# Design review: a nanobody against a Microbacterium SRPBCC domain protein

Target, an SRPBCC domain-containing protein from Microbacterium: MGELALHVVVAAHRDELWQDFVDMSLFAQWWWPFADTTYVADVREGGTYRFASESAGIGVHGSYLSVIDTHRLDFSWQWEDDDPVVPRPAPSTVRIAFTDADDATTSVEIVHEAASDELESLRQGWEHCLQRLVARYV

Starting binder, a 112-residue nanobody: EVQLVESGGGLVQAGGSLRLSCVASGITDGLNAMAWYRQPPGNERDWVATIIYFGSKYADSVKGRFTVSRDNAKNTLYLQMNSLEPEDTATYYCWDYEREIWGQGTLVTVSS

This is the structural model for those sequences.
């Protein structure tokens, strides 16, 4: 097991940015660009989520482990793809912390604990999604 | 406009290794969903590997021998090919799922 950590600063107040993660109509605008993606989430401790695109053959699902309004979002992570022959990766854990930064900006720290051989793929995926998030706020 | 240019092909003996590159130009948002395909002489284009957001997938014939990766700082997709076999001889193409464009291809020849 290993861990990756990513950090971005977003030009949004923490309360505003929180909604981009917990309101699925906003989350859908930045996560990834596949228009057929279904977004289902019950954003509360013990709730479940699933985001999946049939056309791209990918998805992710899990359960929320901690939800601290505007501050913290922790959840389990099970990657989905359409390759039935390869065993799926073991479930992993994501922890996201939101803190105020300089001048009406928010610092977002993401820590993803996963198998060591998955970390580079996870880093690239997070970087793509986070670039899209940051681009919403100029 | 976006262009994809492959390189790194060549002649290699069976059991050898090659690393292919696919460099994208004209993009600002990274290589999110990419694949490698190959076209053996006289045959149709076959899927080899996909790297898409958080995961990678491989054709059964290349699992354990080939590794797809990307470096978004360089807008480059890679295919590391190890333990090459004569059956891997083909022109290799990169494909961008989101932009729906192909590269021009790079020839790999594996001699016995």
């Amino acid at each position: 097991m290993g861990e990756l950590a990513l950090h971005v600063v977003v030009a949004a107040h923490r309360d505003e940015l929180w909604q981009d993660f917990v309101d699925m109509s906003l989350f859908a605008q930045w996560w990834w660009p596949f228009a057929d993606t279904t977004y289902v989430a019950d954003v509360r401790e013990g709730g479940t989520y699933r985001f999946a695109s049939e056309s791209a053959g990918i998805g992710v699902h899990g359960s929320y482990l901690s939800v601290i309004d505007t501050h913290r979002l922790d959840f389990s992570w099970q990657w989905e793809d359409d390759d039935p022959v390869v065993p799926r990766p073991a479930p992993s854990t994501v922890r996201i912390a939101f803190t105020d930064a300089d001048d009406a900006t928010t610092s977002v720290e993401i820590v993803h604990e996963a198998a060591s051989d998955e970390l580079e793929s996870l880093r690239q995926g997070w970087e793509h999604c986070l670039q899209r998030l940051v681009a919403r706020y100029v | 406009e976006v262009q994809l240019v492959e390189s790194g092909g060549g002649l290699v003996q069976a059991g050898g290794s090659l690393r292919l590159s696919c460099v994208a130009s004209g993009i600002t948002d990274g290589l999110n969903a990419m694949a490698w395909y190959r076209q053996p002489p006289g045959n149709e284009r076959d899927w080899v590997a996909t790297i898409i957001y958080f995961g990678s997938k491989y054709a059964d014939s290349v699992k354990g021998r080939f590794t797809v990766s990307r470096d978004n700082a360089k807008n480059t997709l890679y295919l590391q090919m190890n333990s090459l076999e004569p059956e891997d001889t083909a022109t290799y193409y990169c494909w961008d799922y989101e932009r729906e464009i192909w590269g021009q291809g790079t020839l790999v020849t594996v001699s016995s």

Numbering is sequential along each chain, with no antibody scheme applied. The site combines an aromatic cluster (target Trp31, Trp32, Phe34, Trp77 and Trp79), a helical face from Ser121 to Arg132, a stretch from Ser55 to Ile58, and an acidic loop around Asp82. All structures and outcomes here are computed, and none has been tested by experiment. Each round changes the parent sequence, meaning the best design so far, and is compared with it.

Round 1. Phe54→Val changes a CDR2 residue that sits in a pocket lined by target Trp31, Trp32, Trp77, Trp79, Leu122, Gly125, Trp126 and Cys129. Once valine is introduced, the predicted interaction weakens. No reliable pose emerges, but valine is probably too short to fill the pocket.

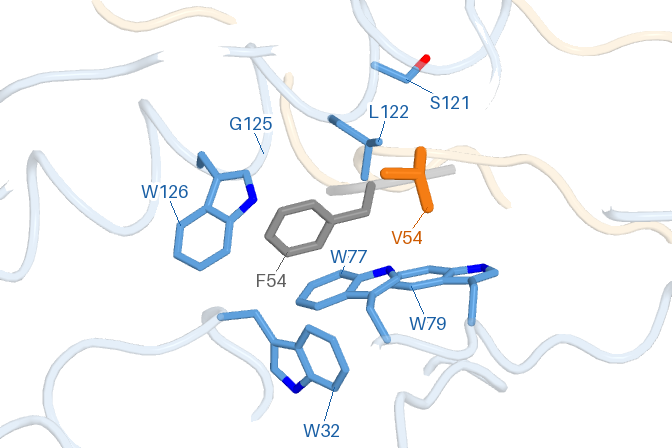
Phe54→Val near target Trp77, Trp79 and Trp126, with the old side chain gray, the new one orange and target residues blue. In every panel, a dashed line is a polar contact in that particular model; the text counts only contacts that most of the models share.

Round 2. Phe54→Asn and Gly55→Val change the pocket residue and its neighbor, which grazes target Trp79 and Ser121. With both built in, the target is expected to find the binder a far looser partner. The pose is again uncertain. A polar amide seems ill suited to a tryptophan-lined pocket, though Val55 may share the blame.

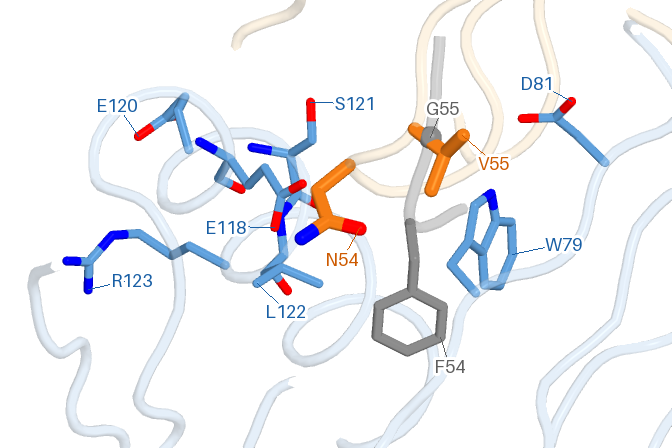
Phe54→Asn and Gly55→Val, laid onto the parent's pose near target Trp79, Ser121 and Leu122.

Round 3. Tyr58→Leu replaces a CDR2 residue with no consistent target contact. The variant far outperforms the parent sequence in the prediction and is carried forward. Leu58 only brushes target Asp83, but the binder settles differently: its Ala33 meets target Phe34, and its framework Trp47 meets target Ala56 and Gly57. Binder Tyr53 leaves target Trp32, Pro33 and Phe34, and now lies along the helix. Removing the ring may permit this seating, since leucine itself adds little contact.

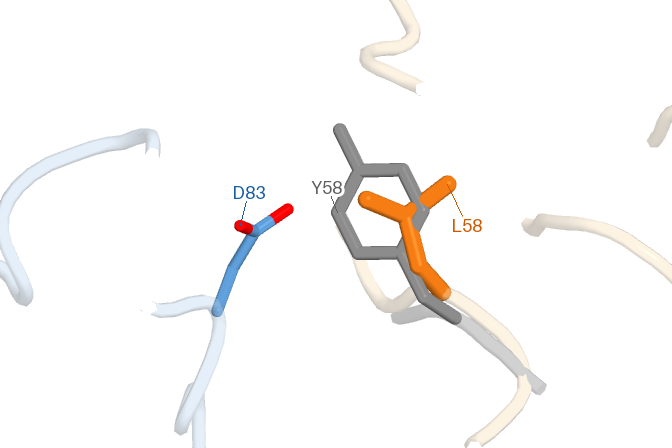
Tyr58→Leu beside target Asp83, with the old binder laid onto the new pose.

Round 4. Asn32→Phe changes a CDR1 residue that rests against target His128 and hydrogen-bonds to it. Predicted binding holds about steady, and the parent is kept. The new ring contacts target Trp32, Pro33, His128 and Cys129, but the hydrogen bond goes, as does binder Tyr53's contact with His128. Gains and losses plausibly cancel.

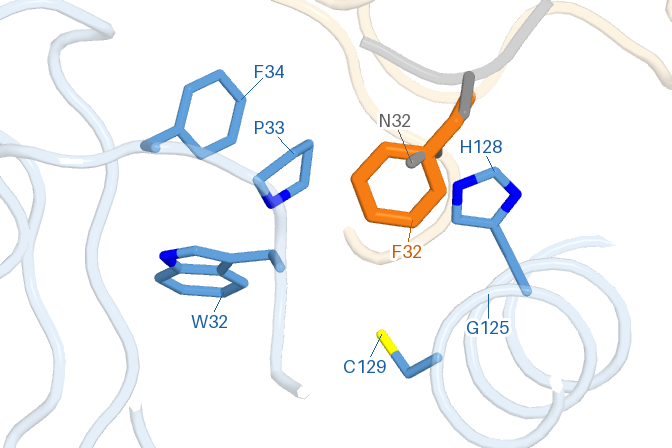
Asn32→Phe near target Trp32, Pro33, His128 and Cys129.

Round 5. Asn32→Asp and Tyr53→Ile change that same partner of target His128 and the tyrosine lying on target Gln124, Gly125 and His128. Per the model, the pair probably lowers affinity a great deal. Asp32 keeps the hydrogen bond, while Ile53 moves to target Trp32 and makes a backbone bond with Gly125. The binder shifts, and its Trp47 and Thr50 lose their hold on target Ala56. Losing the tyrosine is the likelier cause, but it is not isolated here.

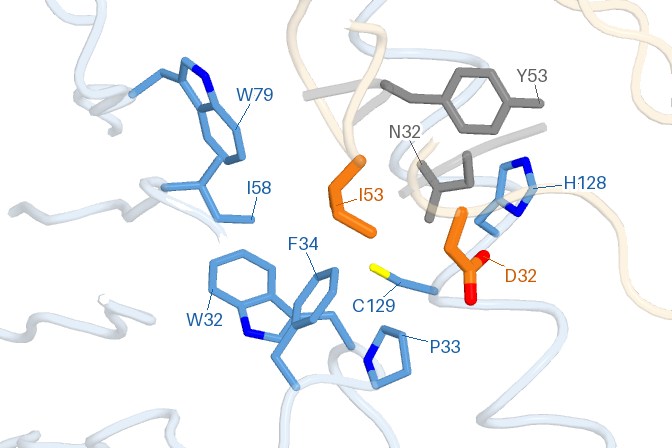
Tyr53→Ile and Asn32→Asp near target Trp32, Pro33 and His128.

Round 6. Gly55→Thr and Glu98→Tyr alter the glycine grazing target Trp79 and a CDR3 glutamate that touches target Pro33 and hydrogen-bonds to His128. Together they appear very detrimental to predicted binding. Thr55 rests on target Trp79, but Tyr98 merely skims target Ser55. The pose moves, and binder Asn32 also loses His128, so giving up both hydrogen bonds to that histidine may explain the drop.

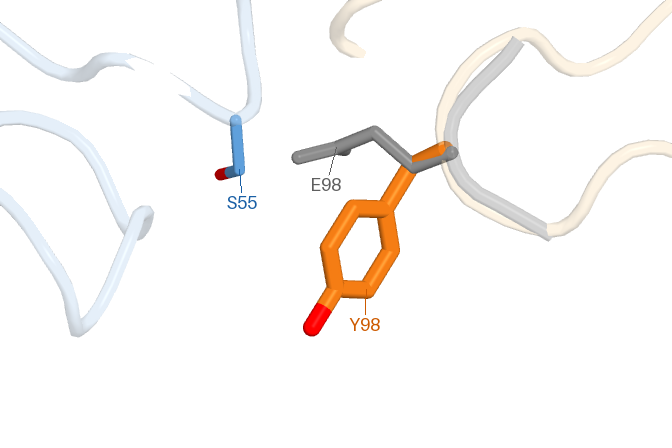
Glu98→Tyr near target Ser55, with the old binder laid onto the new pose.

Round 7. Leu58→Lys changes the residue in marginal contact with target Asp83. With lysine in place, the modelled interaction strengthens, and this becomes the parent sequence. Lys58 lies against Asp83 and forms a salt bridge with it. A flexible, positive side chain likely suits the acidic loop better than a hydrocarbon does.

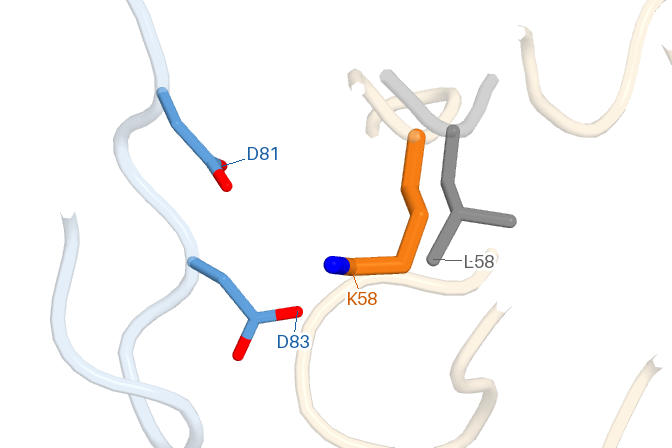
Leu58→Lys beside target Asp81 and Asp83.

Round 8. Phe54→Met replaces the ring held among target Trp31, Trp77, Trp79, Gly125, Trp126 and Cys129. The target is predicted to find this binder a looser partner. Methionine keeps most of those neighbors, trading Cys129 for Leu122. Hydrophobicity alone seems insufficient, perhaps because a rigid, flat ring fits the tryptophans better than a flexible chain.

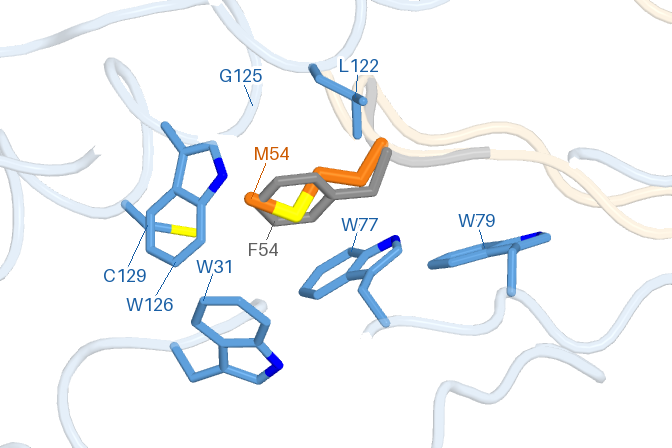
Phe54→Met among target Trp31, Trp77, Trp79 and Trp126.

Round 9. Ile52→Val shortens a CDR2 residue touching target Trp32, Phe34, Ile58 and Trp79, while Glu98→Gln neutralizes the partner of target Pro33 and His128. In the prediction, the variant falls far behind the parent sequence. Val52 retains only target Ile58, and Gln98 moves to target Phe34 without the hydrogen bond. The binder shifts and its Thr50 releases target Ala56. Either the thinner packing or the lost bond could be responsible.

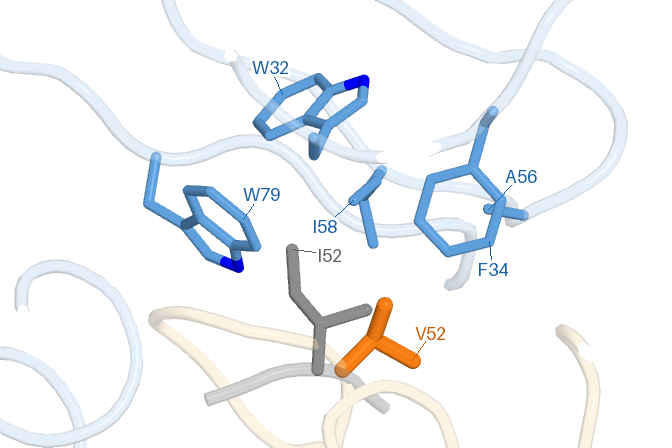
Ile52→Val near target Trp32, Phe34, Ile58 and Trp79.

Round 10. Ser56→Thr adds a methyl group to a CDR2 residue that makes a backbone hydrogen bond with target Trp79. Computed binding deteriorates sharply. The bond disappears, and Thr56 only grazes target Asp81 and Ser121. The pose moves, with binder Tyr53 returning to target Trp32, Pro33 and Phe34. Branching may crowd this part of the loop or alter its shape.

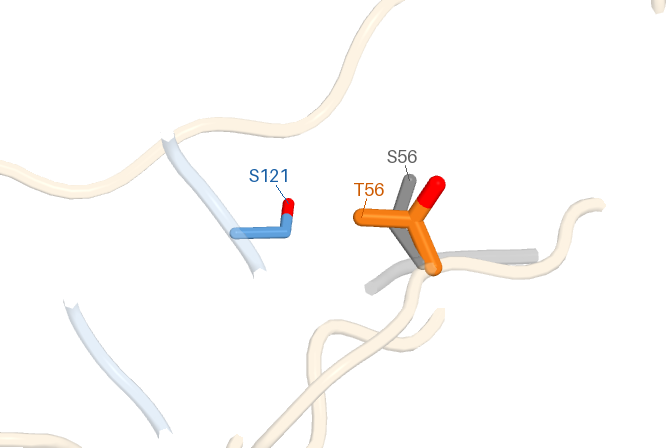
Ser56→Thr near target Ser121, with the old binder laid onto the new pose.

Round 11. Tyr53→Thr removes the ring lying along target Gln124, Gly125 and His128. The model suggests that this greatly lowers affinity. It yields no dependable pose, so the reason is tentative. Glycine leaves a flat spot on the target helix that a broad ring can cover and a short, branched residue probably cannot, which also fits round 5.

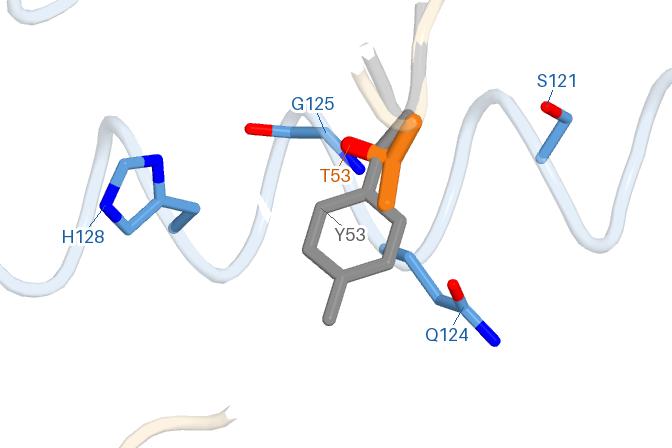
Tyr53→Thr near target Gln124, Gly125 and His128.

Round 12. Tyr97→Leu changes a CDR3 residue resting on target Phe34 and Ala56. It appears highly detrimental to modelled binding. Leu97 finds no lasting contact, and the binder shifts, loosening its Ala33, Trp47 and Thr50. Leucine may lack the reach and flat surface to brace this edge of the site.

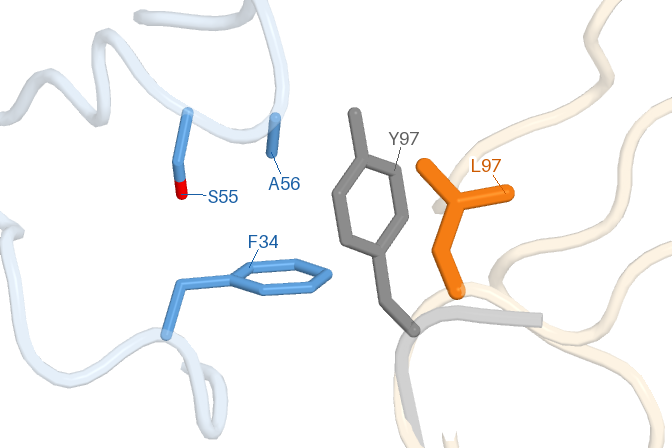
Tyr97→Leu near target Phe34, Ser55 and Ala56.

Round 13. Lys57→Gly removes a CDR2 side chain that touches target Gly57 and forms a salt bridge with target Asp82, while Tyr97→Trp enlarges the ring on target Phe34 and Ala56. Once both are introduced, the predicted interaction strengthens, and both enter the parent sequence. Trp97 keeps the tyrosine's contacts and adds target Ser55. The new glycine only skims target Gly57 and Ile58, and binder Lys63 loses target Pro84. The broader ring is a plausible benefit, but this round cannot divide the credit.

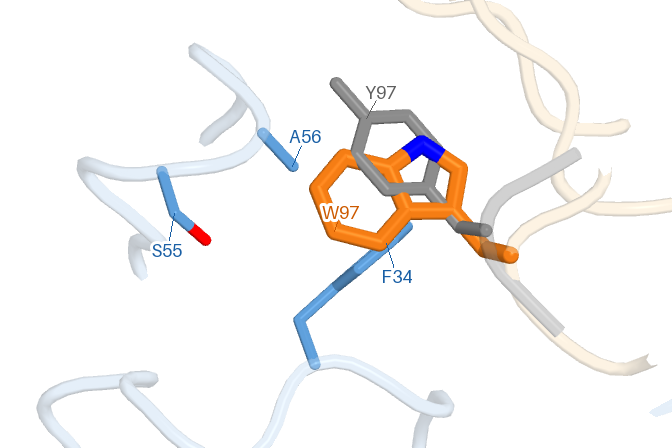
Tyr97→Trp beside target Phe34, Ser55 and Ala56.

Round 14. Trp97→Gly strips away the side chain covering target Phe34, Ser55 and Ala56. The target is expected to find the result a looser partner. Gly97 makes no stable contact, supporting the inference that the ring contributes. The contacts do not explain why this costs less than leucine did, though the parents differ.

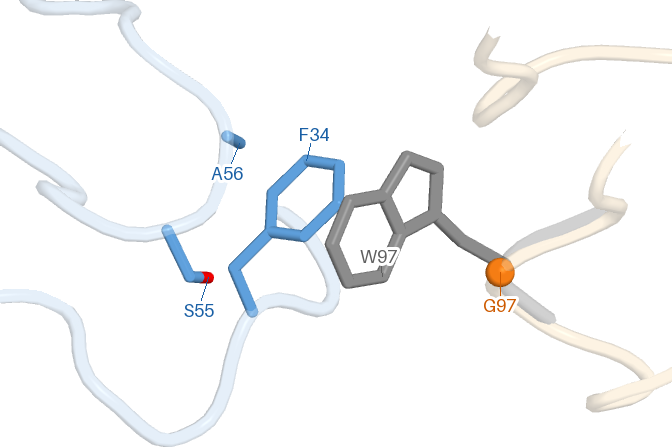
Trp97→Gly near target Phe34, Ser55 and Ala56.

Round 15. Asn32→Phe, now made in the current parent, again replaces a hydrogen-bonding partner of target His128. The variant roughly matches the parent sequence in the prediction and is not adopted. Phe32 makes the same contacts as in round 4, and binder Glu98 gains a salt bridge with target Arg132. Binder Tyr53 loses target His128 and binder Phe54 loses target Leu122, which again suggests an even trade.

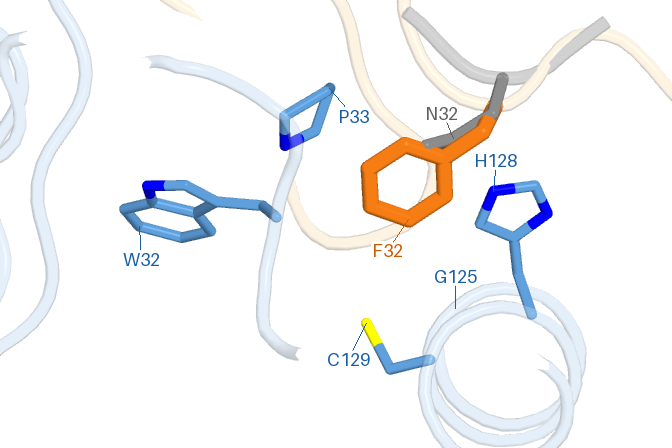
Asn32→Phe near target Trp32, Pro33, His128 and Cys129.

Round 16. Asn32→Gly and Phe54→Val shrink the partner of target His128 and the ring in the tryptophan pocket. Predicted binding deteriorates greatly. Gly32 hardly reaches His128, and Val54 touches only target Trp77, Trp79 and Leu122. An underfilled pocket agrees with round 1, and losing the asparagine without replacement packing may add to the cost.

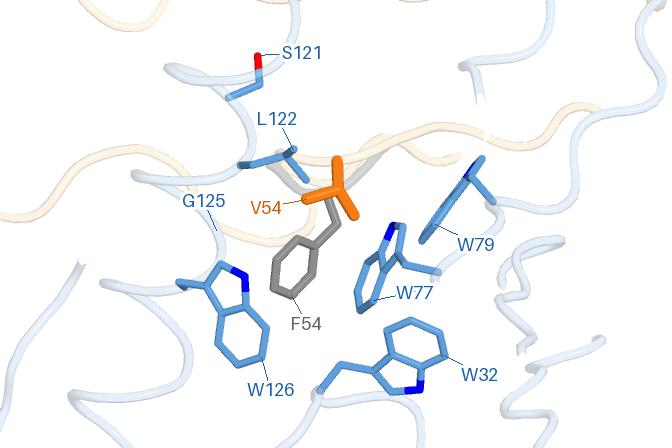
Phe54→Val near target Trp77, Trp79, Leu122 and Trp126.

Round 17. Gly57→Arg and Trp97→Tyr change the glycine skimming target Gly57 and Ile58 and the ring on target Phe34, Ser55 and Ala56. According to the model, the pair probably cuts affinity severely. Arg57 reaches target Asp81 and Asp83, but the binder shifts, its Ala33 and Trp47 let go, and Tyr97 has no persistent contact. Tyrosine did engage the target alongside Lys57, so arginine may be drawing the binder out of position.

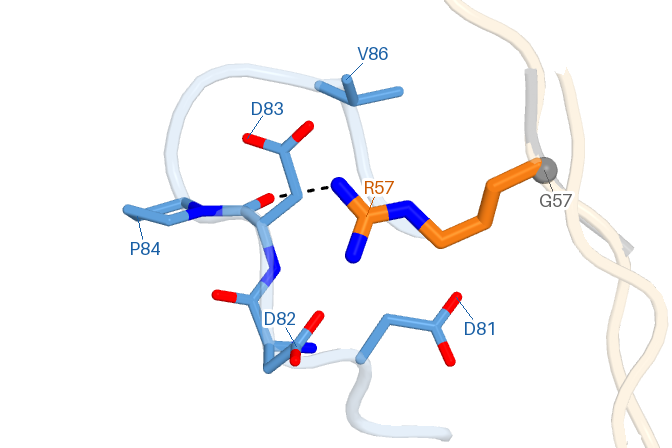
Gly57→Arg near target Asp81, Asp82 and Asp83, with the old binder laid onto the new pose.

Round 18. Gly57→Gln and Trp97→Asp replace the same lightly touching glycine and the ring on target Phe34, Ser55 and Ala56. The pair appears strongly detrimental to computed binding. Gln57 hydrogen-bonds to target Asp81 and touches Val86, but Asp97 has no steady partner, and the pose slips much as in round 17. A small, charged residue probably suits the Phe34 surface poorly, although the two effects cannot be separated.

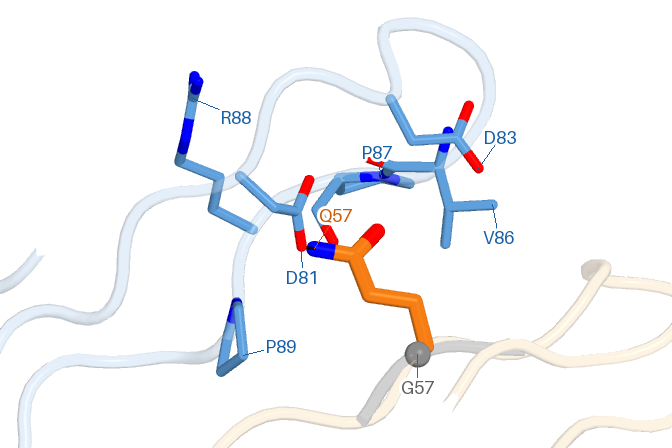
Gly57→Gln near target Asp81 and Val86, with the old binder laid onto the new pose.

The best design comes from round 13 and differs from the start by Lys57→Gly, Tyr58→Lys and Tyr97→Trp. It is predicted to bind far better than the starting nanobody, with a confidently modelled interface.

Final sequence: EVQLVESGGGLVQAGGSLRLSCVASGITDGLNAMAWYRQPPGNERDWVATIIYFGSGKADSVKGRFTVSRDNAKNTLYLQMNSLEPEDTATYYCWDWEREIWGQGTLVTVSS

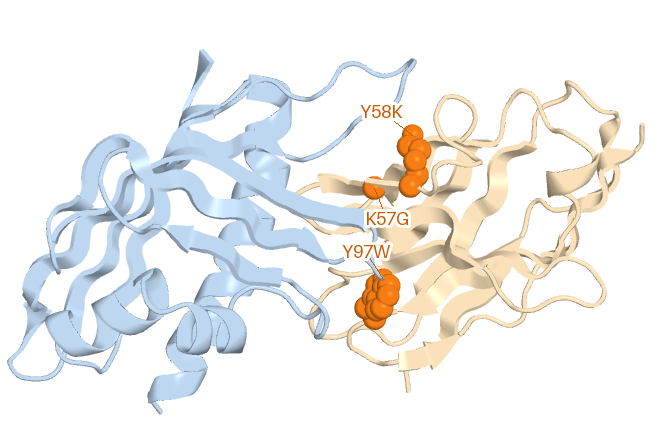
The whole final complex, with the target pale blue, the binder pale orange and side chains that differ from the start as orange spheres.

For this target, the predictions favor an interface built on binder aromatics: Phe54 in the tryptophan pocket, Tyr53 along the helix at target Gly125, and Trp97 over target Phe34, Ser55 and Ala56. Every non-aromatic replacement tried at these positions is predicted to bind worse. They also favor lysine at binder position 58, facing target Asp83, and an unbranched serine at 56, preserving the backbone bond to target Trp79. Binder position 32 accepts asparagine or phenylalanine about equally. Binder Ile52, Gly55, Gly57 and Glu98 are reasonable to keep, though each is tested only alongside another change.

The predictions disfavor changes that pull binder Ala33, Trp47 and Thr50 off target Phe34, Ala56 and Gly57, or that send binder Tyr53 back toward target Trp32 and Pro33. In these models, a new contact with the acidic loop does not make up for losing that seating.